The target is an SGNH hydrolase-type esterase domain-containing protein from Bacteroidota.

Target sequence: MLVRFREDVINLKPKAVVILAGTNDIAENTGSYDPDFTFGNITSMVKLAQANNIKVVLASVLPASAFRWRTSVQDVPNKIMQLNERLKNYAREQKLVYLDYHSALKNDQNGLSEDMAPDGVHPTPAAYKIMASLAQEALRKVLK

Starting minibinder: MKKYRVKPNPSIRLRLPRSPDDAADFPVIANDADRGQTGYAIDEDDGFVTLQFENGDQFLYNESDLEEIE

The two are predicted to dock like this:
């Protein structure tokens, strides 16, 4: 994520960005999950955006109960919630708008329901519309 | 499939993952970098349109930020 952030965000010179990151790290798509390294990368992206005059909305990692393609990764809801607590605290400390997708989308198992994500991870069009509506509201707060 | 062009200054751009390994950890941005780019609609519902671009990227836009061209 951080390697692509300059190319995909900074160089585009947006007025604002919603940073949503951490799912790939927790799923171990990029190597073993290290919570401190992942958190550090997210906060580095926030700092880099701010240094380039880009307004930042920090989003919670989406709920997930498991990753079906890598079942060796365990304790997924707790890993996500632990990272989200750190992100929420960071946003509060830095006075960032916090966009809580996790609370808005989670079911009673702290995952995504089948109608929101058939594989439990990748949102349906319906879920993405909810996310887009929430993102528009959050971006409005930082672009005033 | 309908083809759209991205208008100047889209209000949102939400990136969708290409694969399970690319799950949803990419920023939503408000920018003008997409202006003039074209893609095919793979979903249109409730005022939002999801475009697929030649490189395989998929982005969700507000319908009002797009111009139909085919």
């Amino acid at each position: 994520m951080l390697v692509r952030f300059r190319e995909d965000v900074i160089n585009l010179k947006p007025k604002a960005v919603v940073i949503l990151a951490g799912t790939n790290d927790i799923a171990e798509n990029t190597g073993s999950y290290d919570p401190d390294f992942t958190f550090g990368n997210i906060t580095s992206m926030v700092k880099l955006a701010q240094a380039n005059n880009i307004k930042v909305v920090l989003a919670s990692v989406l709920p997930a109960s498991a990753f079906r393609w890598r079942t060796s990764v365990q304790d997924v809801p707790n890993k996500i919630m632990q990272l989200n607590e750190r992100l929420k605290n960071y946003a509060r400390e830095q006075k960032l708008v916090y966009l809580d997708y996790h609370s808005a989308l989670k079911n009673d198992q702290n995952g995504l329901s089948e109608d929101m994500a058939p594989d439990g991870v990748h949102p349906t069009p319906a879920a993405y519309k909810i996310m887009a509506s929430l993102a528009q509201e959050a971006l409005r707060k930082v672009l005033k | 499939m309908k083809k759209y062009r991205v208008k100047p200054n889209p209000s949102i751009r939400l990136r969708l993952p290409r694969s399970p390994d690319d799950a949803a950890d990419f920023p939503v941005i408000a920018n003008d970098a997409d202006r003039g780019q074209t893609g095919y609609a793979i979903d249109e519902d409730d005022g939002f349109v999801t475009l697929q671009f030649e490189n395989g990227d998929q982005f969700l836009y507000n319908e009002s930020d797009l111009e139909e061209i085919e």

All structures and changes in binding described here are computed, not measured.

## Trial 1: A33D

The binder's A33D variant is predicted to bind about as well as the starting design. A33, in a loop, rests against target L12, whereas aspartate finds no steady partner. That small hydrophobic contact appears dispensable, and the starting design remains the current lead.

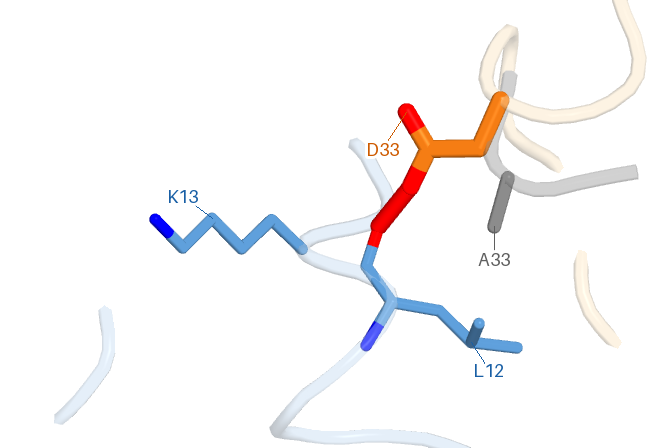
A33D near target L12 and K13, with the old side chain gray, the new one orange and target residues blue. Only one of the repeated predictions is pictured each time, with dashes for its possible hydrogen bonds; the description keeps to bonds found in a majority of the models.

## Trial 2: L60M

Versus the current lead, the L60M variant is probably an equally good binder. On binder strand 6, methionine keeps leucine's contact with target Y128 and also reaches K129, while binder L14 loses target A132. The substitution is not kept.

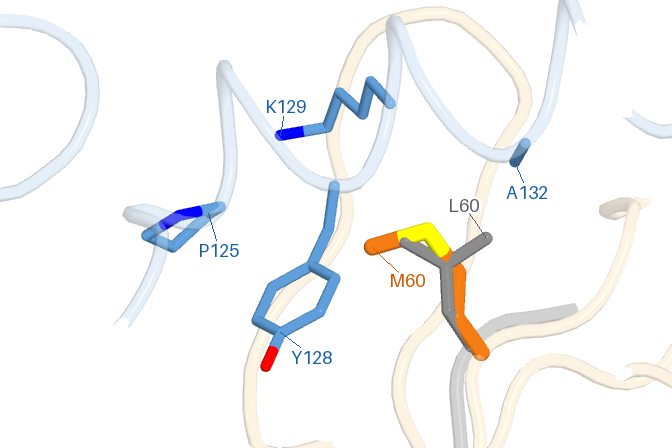
L60M with target P125, Y128, K129 and A132.

## Trial 3: I12F and D22E

Carrying I12F and D22E, the binder is predicted to be no different from the current lead. Phenylalanine lies against target helix residues A132 and Q136, as isoleucine does, suggesting room for a larger hydrophobe. Loop position 22 trades a glancing contact with target N24 for equally faint ones with R4 and H122. Neither substitution is kept.

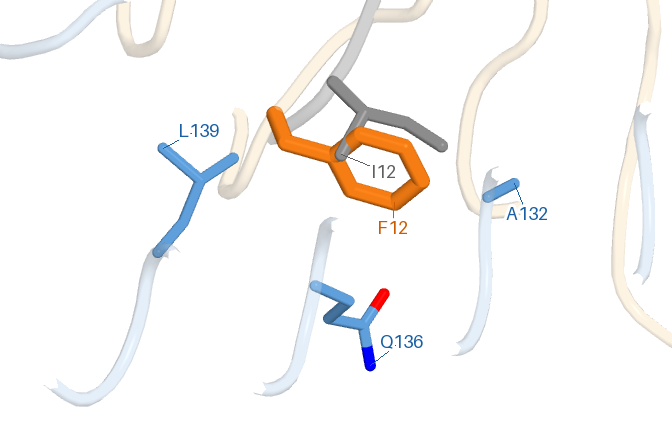
I12F with target A132, Q136 and L139.

## Trial 4: F26T and D45E

F26T with D45E is predicted to preserve affinity. Loop residue F26 only grazes target M1 and L20, while threonine settles against L20. On strand 4, glutamate keeps the salt bridge to target K129 but loses aspartate's packing there. Binder I29 also loses target V9 and P14. The current lead stands.

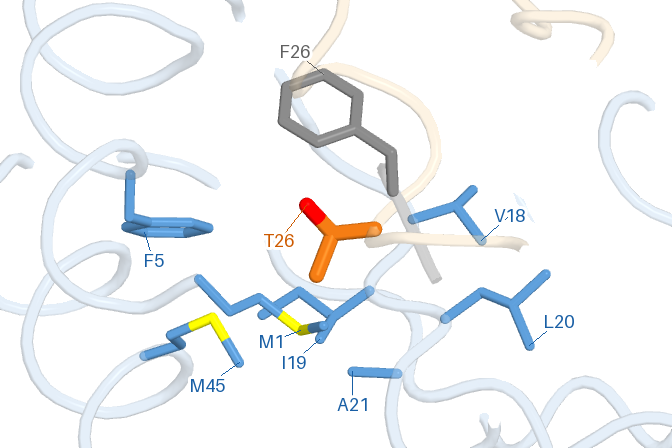
F26T with target M1, F5, V18, I19, L20, A21 and M45.

## Trial 5: I12T

The I12T variant is predicted to bind worse and is dropped. Isoleucine covers target A132 and Q136 from a binder loop, but with threonine there is no reliable pose to inspect. A smaller, more polar side chain plausibly covers this helix surface too poorly.

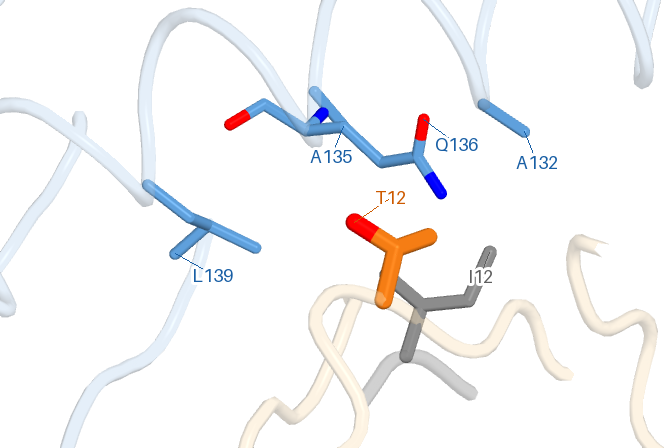
I12T with target A132, A135, Q136 and L139.

## Trial 6: D25Q

Against the current lead, D25Q probably gives an equally good binder. Loop residue D25 contacts target A21 and hydrogen-bonds to N24, but sits near the target's own D25. Glutamine removes that like-charge pairing yet hardly reaches N24. Binder F26 gains target F5 and M45, while binder V28 loses its backbone bond to target V18. These changes may cancel, and D25 stays.

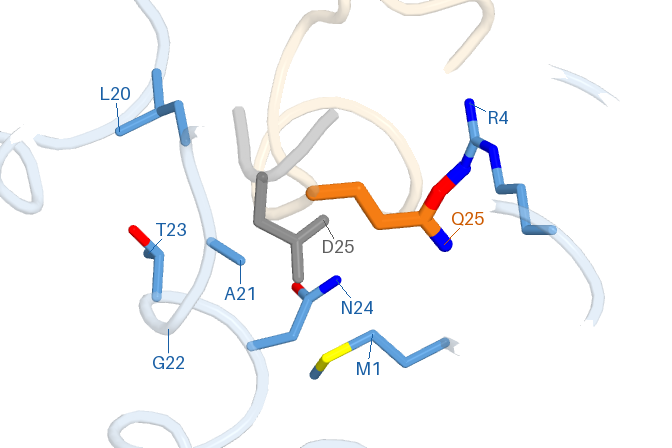
D25Q with target M1, R4 and L20 through N24.

## Trial 7: N31H

Carrying N31H, the binder is predicted to be stronger than the current lead. Both side chains sit against target P14, in the loop after binder strand 3. A flat imidazole ring may suit the proline better, though the unchanged contacts do not explain the gain. This variant becomes the current lead.

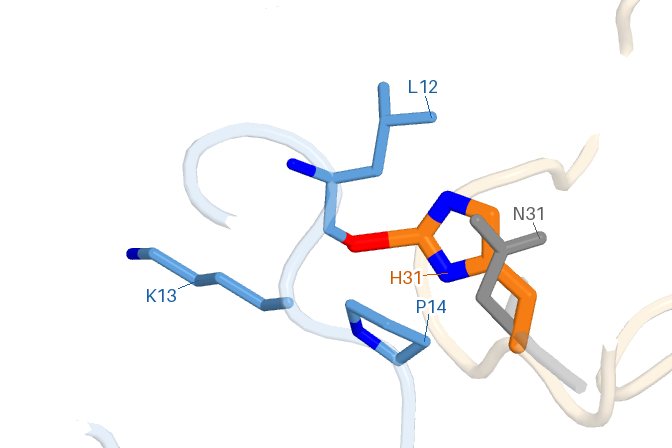
N31H with target L12, K13 and P14.

## Trial 8: S19N and N62Y

S19N with N62Y is predicted to reduce affinity. In the current lead, loop residue S19 brushes target H122, and N62 on strand 6 brushes target Q136. The variant has no dependable pose, so neither larger side chain can be singled out. Both are dropped.

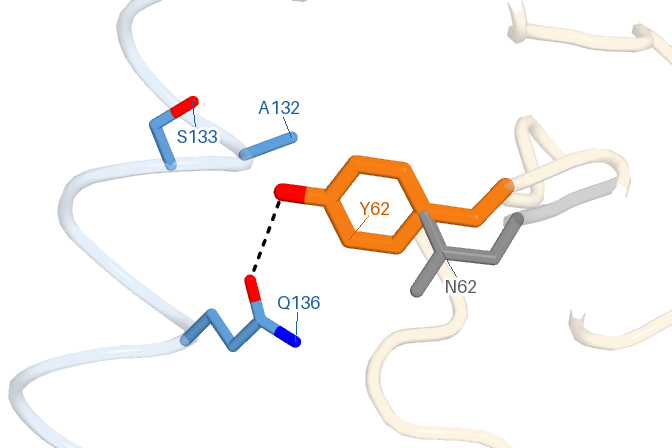
N62Y with target A132, S133 and Q136.

## Trial 9: D45S and E63A

The D45S and E63A variant is predicted to bind better. Serine replaces aspartate's packing and salt bridge at target K129 with a hydrogen bond, while loop position 63 has no steady target contact either way. A small neutral partner may suit K129, or shedding negative charge may help, but the two effects cannot be separated. Both enter the current lead.

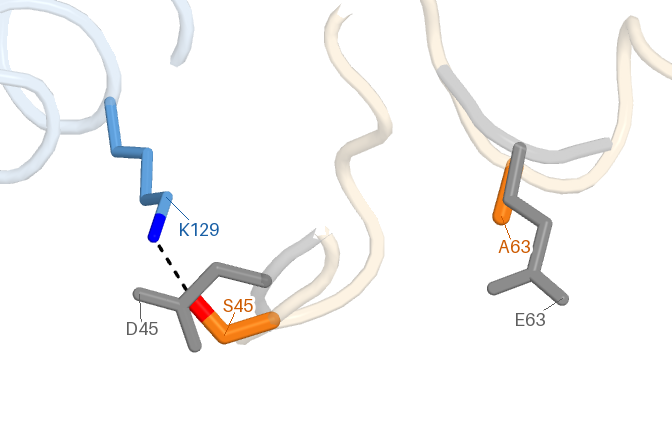
D45S and E63A with target K129.

## Trial 10: L14F and S45E

Versus the current lead, the variant with L14F and S45E is probably the weaker binder. On strand 2, phenylalanine meets the same target Y128, M131 and A132 as leucine. Glutamate restores a salt bridge to target K129, and binder I29 loses target V17. Added bulk at 14 or the loss of serine could be responsible, and neither substitution is kept.

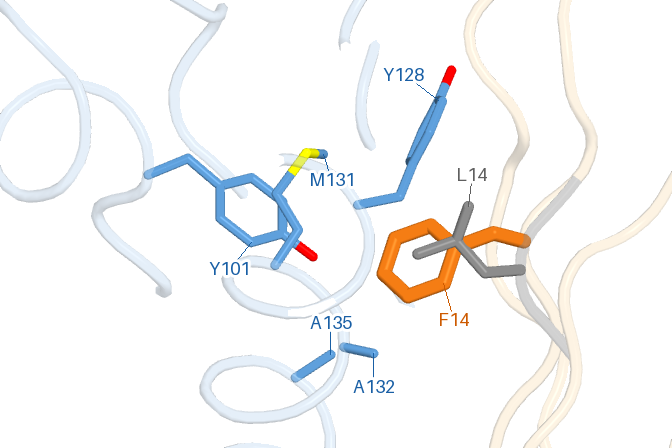
L14F with target Y101, Y128, M131, A132 and A135.

## Trial 11: L60M

Carrying L60M, the current lead is now predicted to bind more weakly. Methionine again adds target K129 to Y128, but the binder loses backbone hydrogen bonds from F26 to target L20 and from V28 to target V18, despite new packing nearby. Its neutral result in trial 2 suggests that the cost depends on the surrounding sequence. L60 stays.

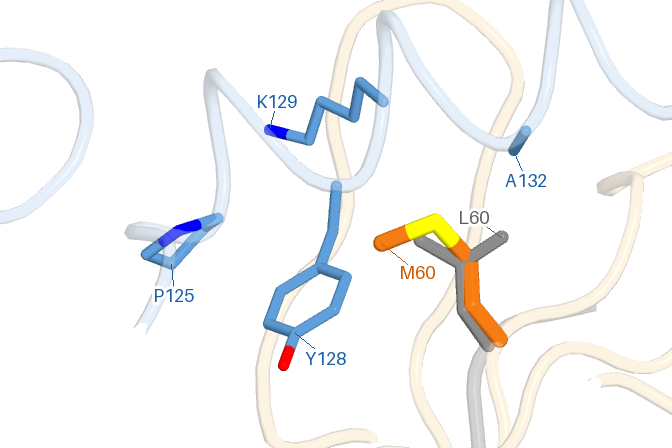
L60M with target P125, Y128, K129 and A132.

## Trial 12: D21E

D21E is predicted to preserve the current lead's affinity. This loop position hydrogen-bonds to target N29 through the backbone with either residue, which may be why lengthening the acid matters little. D21 stays.

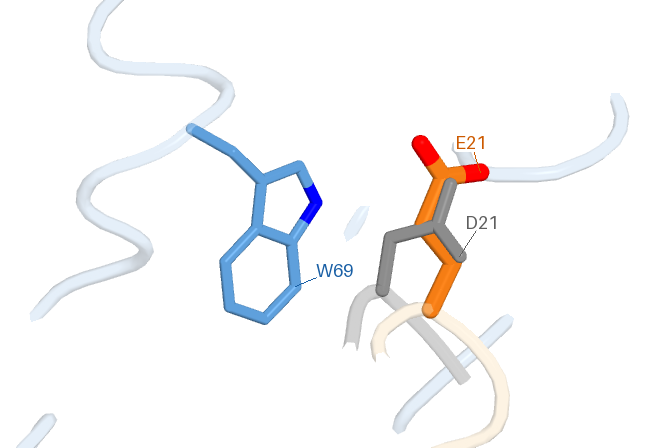
D21E with target W69.

## Trial 13: R15Y

The R15Y variant is predicted to bind worse and is dropped. On strand 2, R15 lies near the like-charged target R4 but forms a salt bridge with target D8. Tyrosine holds no steady contact, and binder I29 loses target V17. These losses seem to outweigh any relief from repulsion.

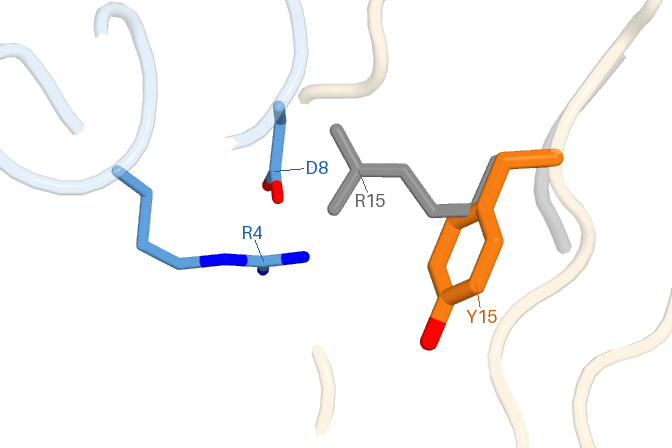
R15Y with target R4 and D8.

## Trial 14: L14W

Against the current lead, L14W probably gives a far weaker binder. Tryptophan keeps target Y128 and M131 but exchanges A132 for Y101. Binder D43 loses its salt bridge to target K129, and binder R18 approaches target R4. The large indole likely disturbs how the binder seats on the helix, so L14 stays.

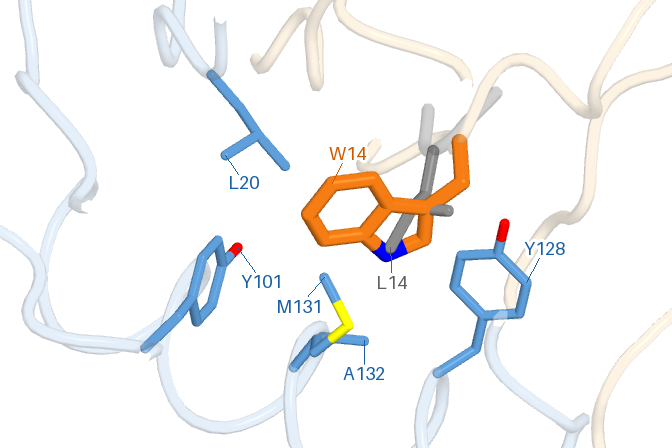
L14W with target L20, Y101, Y128, M131 and A132.

## Trial 15: R13F and D22T

Carrying R13F and D22T, the binder is predicted to be much weaker than the current lead. R13, on strand 2, skims target D8 and L12, while phenylalanine has no steady contact. Position 22 keeps its backbone bond to target H122, and binder I29 again loses target V17. These modest changes do not explain so large a drop, and both substitutions are discarded.

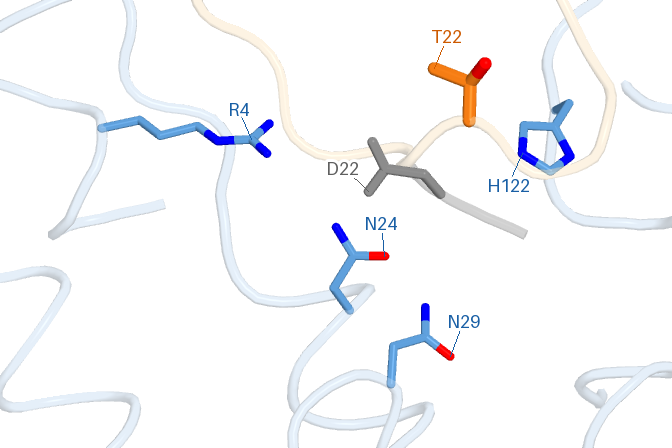
D22T with target R4, N24, N29 and H122.

## Trial 16: D32Y

D32Y is predicted to enhance affinity greatly. Aspartate has no steady partner from this loop, whereas tyrosine lies against target L12 and P14, and binder H31 gains a backbone hydrogen bond to target K15. The ring probably buries the nonpolar patch and steadies the neighboring backbone. Binder R15 loses its salt bridge to target D8, so that bridge appears inessential here. This variant becomes the current lead.

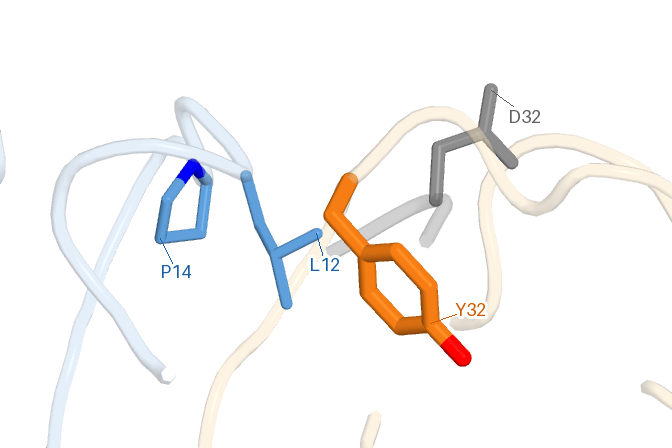
D32Y with target L12 and P14.

## Trial 17: I12M and Y32E

The I12M and Y32E variant is predicted to bind worse. Methionine still meets target A132 and Q136, and glutamate still meets target L12 and P14. Binder H31 loses its backbone bond to target K15, while binder A33 gains one to target L12. An acid probably suits the nonpolar patch less than a ring, though I12M may contribute. Neither is kept.

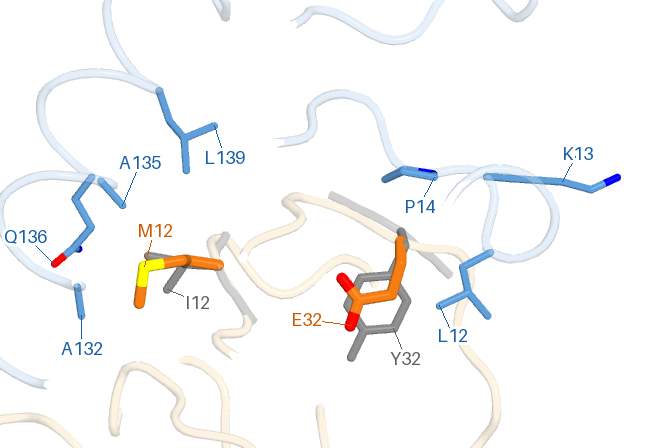
I12M and Y32E with target L12, K13, P14, A132, A135, Q136 and L139.

## What the target wants

The best design carries N31H, D32Y, D45S and E63A and is predicted to bind far better than the start, with a confidently modelled interface.

Final sequence: MKKYRVKPNPSIRLRLPRSPDDAADFPVIAHYADRGQTGYAIDESDGFVTLQFENGDQFLYNASDLEEIE

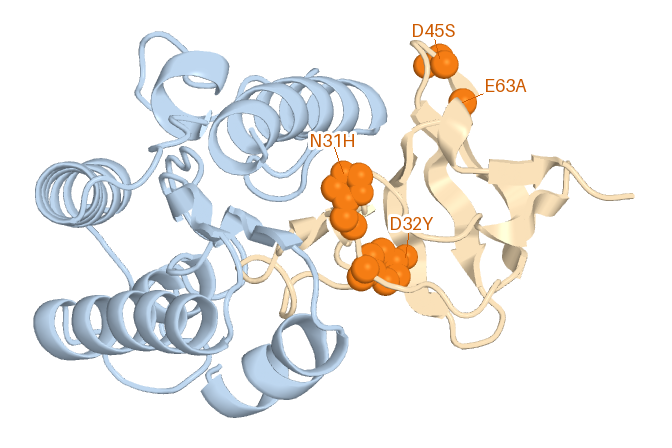
The final complex, with the target pale blue, the binder pale orange and side chains that differ from the start as orange spheres.

The predictions favor a binder that pairs its backbone with the target's K15 to V18 strand, through binder V28, A30 and H31, with I29 against target V9, L12, P14 and V17. Just beyond I29, they favor rings: histidine at 31 and, above all, tyrosine at 32 over target L12 and P14.

Along the target helix from Y128 to Q136, the modelled interface rests on binder I12, L14, L16, F48 and L60. The predictions favor a sizable hydrophobe at 12 and leucine at 14 and 60. Target K129 takes a salt bridge from binder D43 and a hydrogen bond from S45, a substitution supported only together with E63A. The binder loop from P17 to A23 adds contacts with target H122, W69 and T23.

The predictions argue against tryptophan at 14, threonine at 12, tyrosine at 15 and methionine at 60. They also disfavor the pairs L14F with S45E, S19N with N62Y, I12M with Y32E, and especially R13F with D22T, without showing which member is responsible. The substitutions tried at binder positions 21, 25, 26 and 33 make little predicted difference.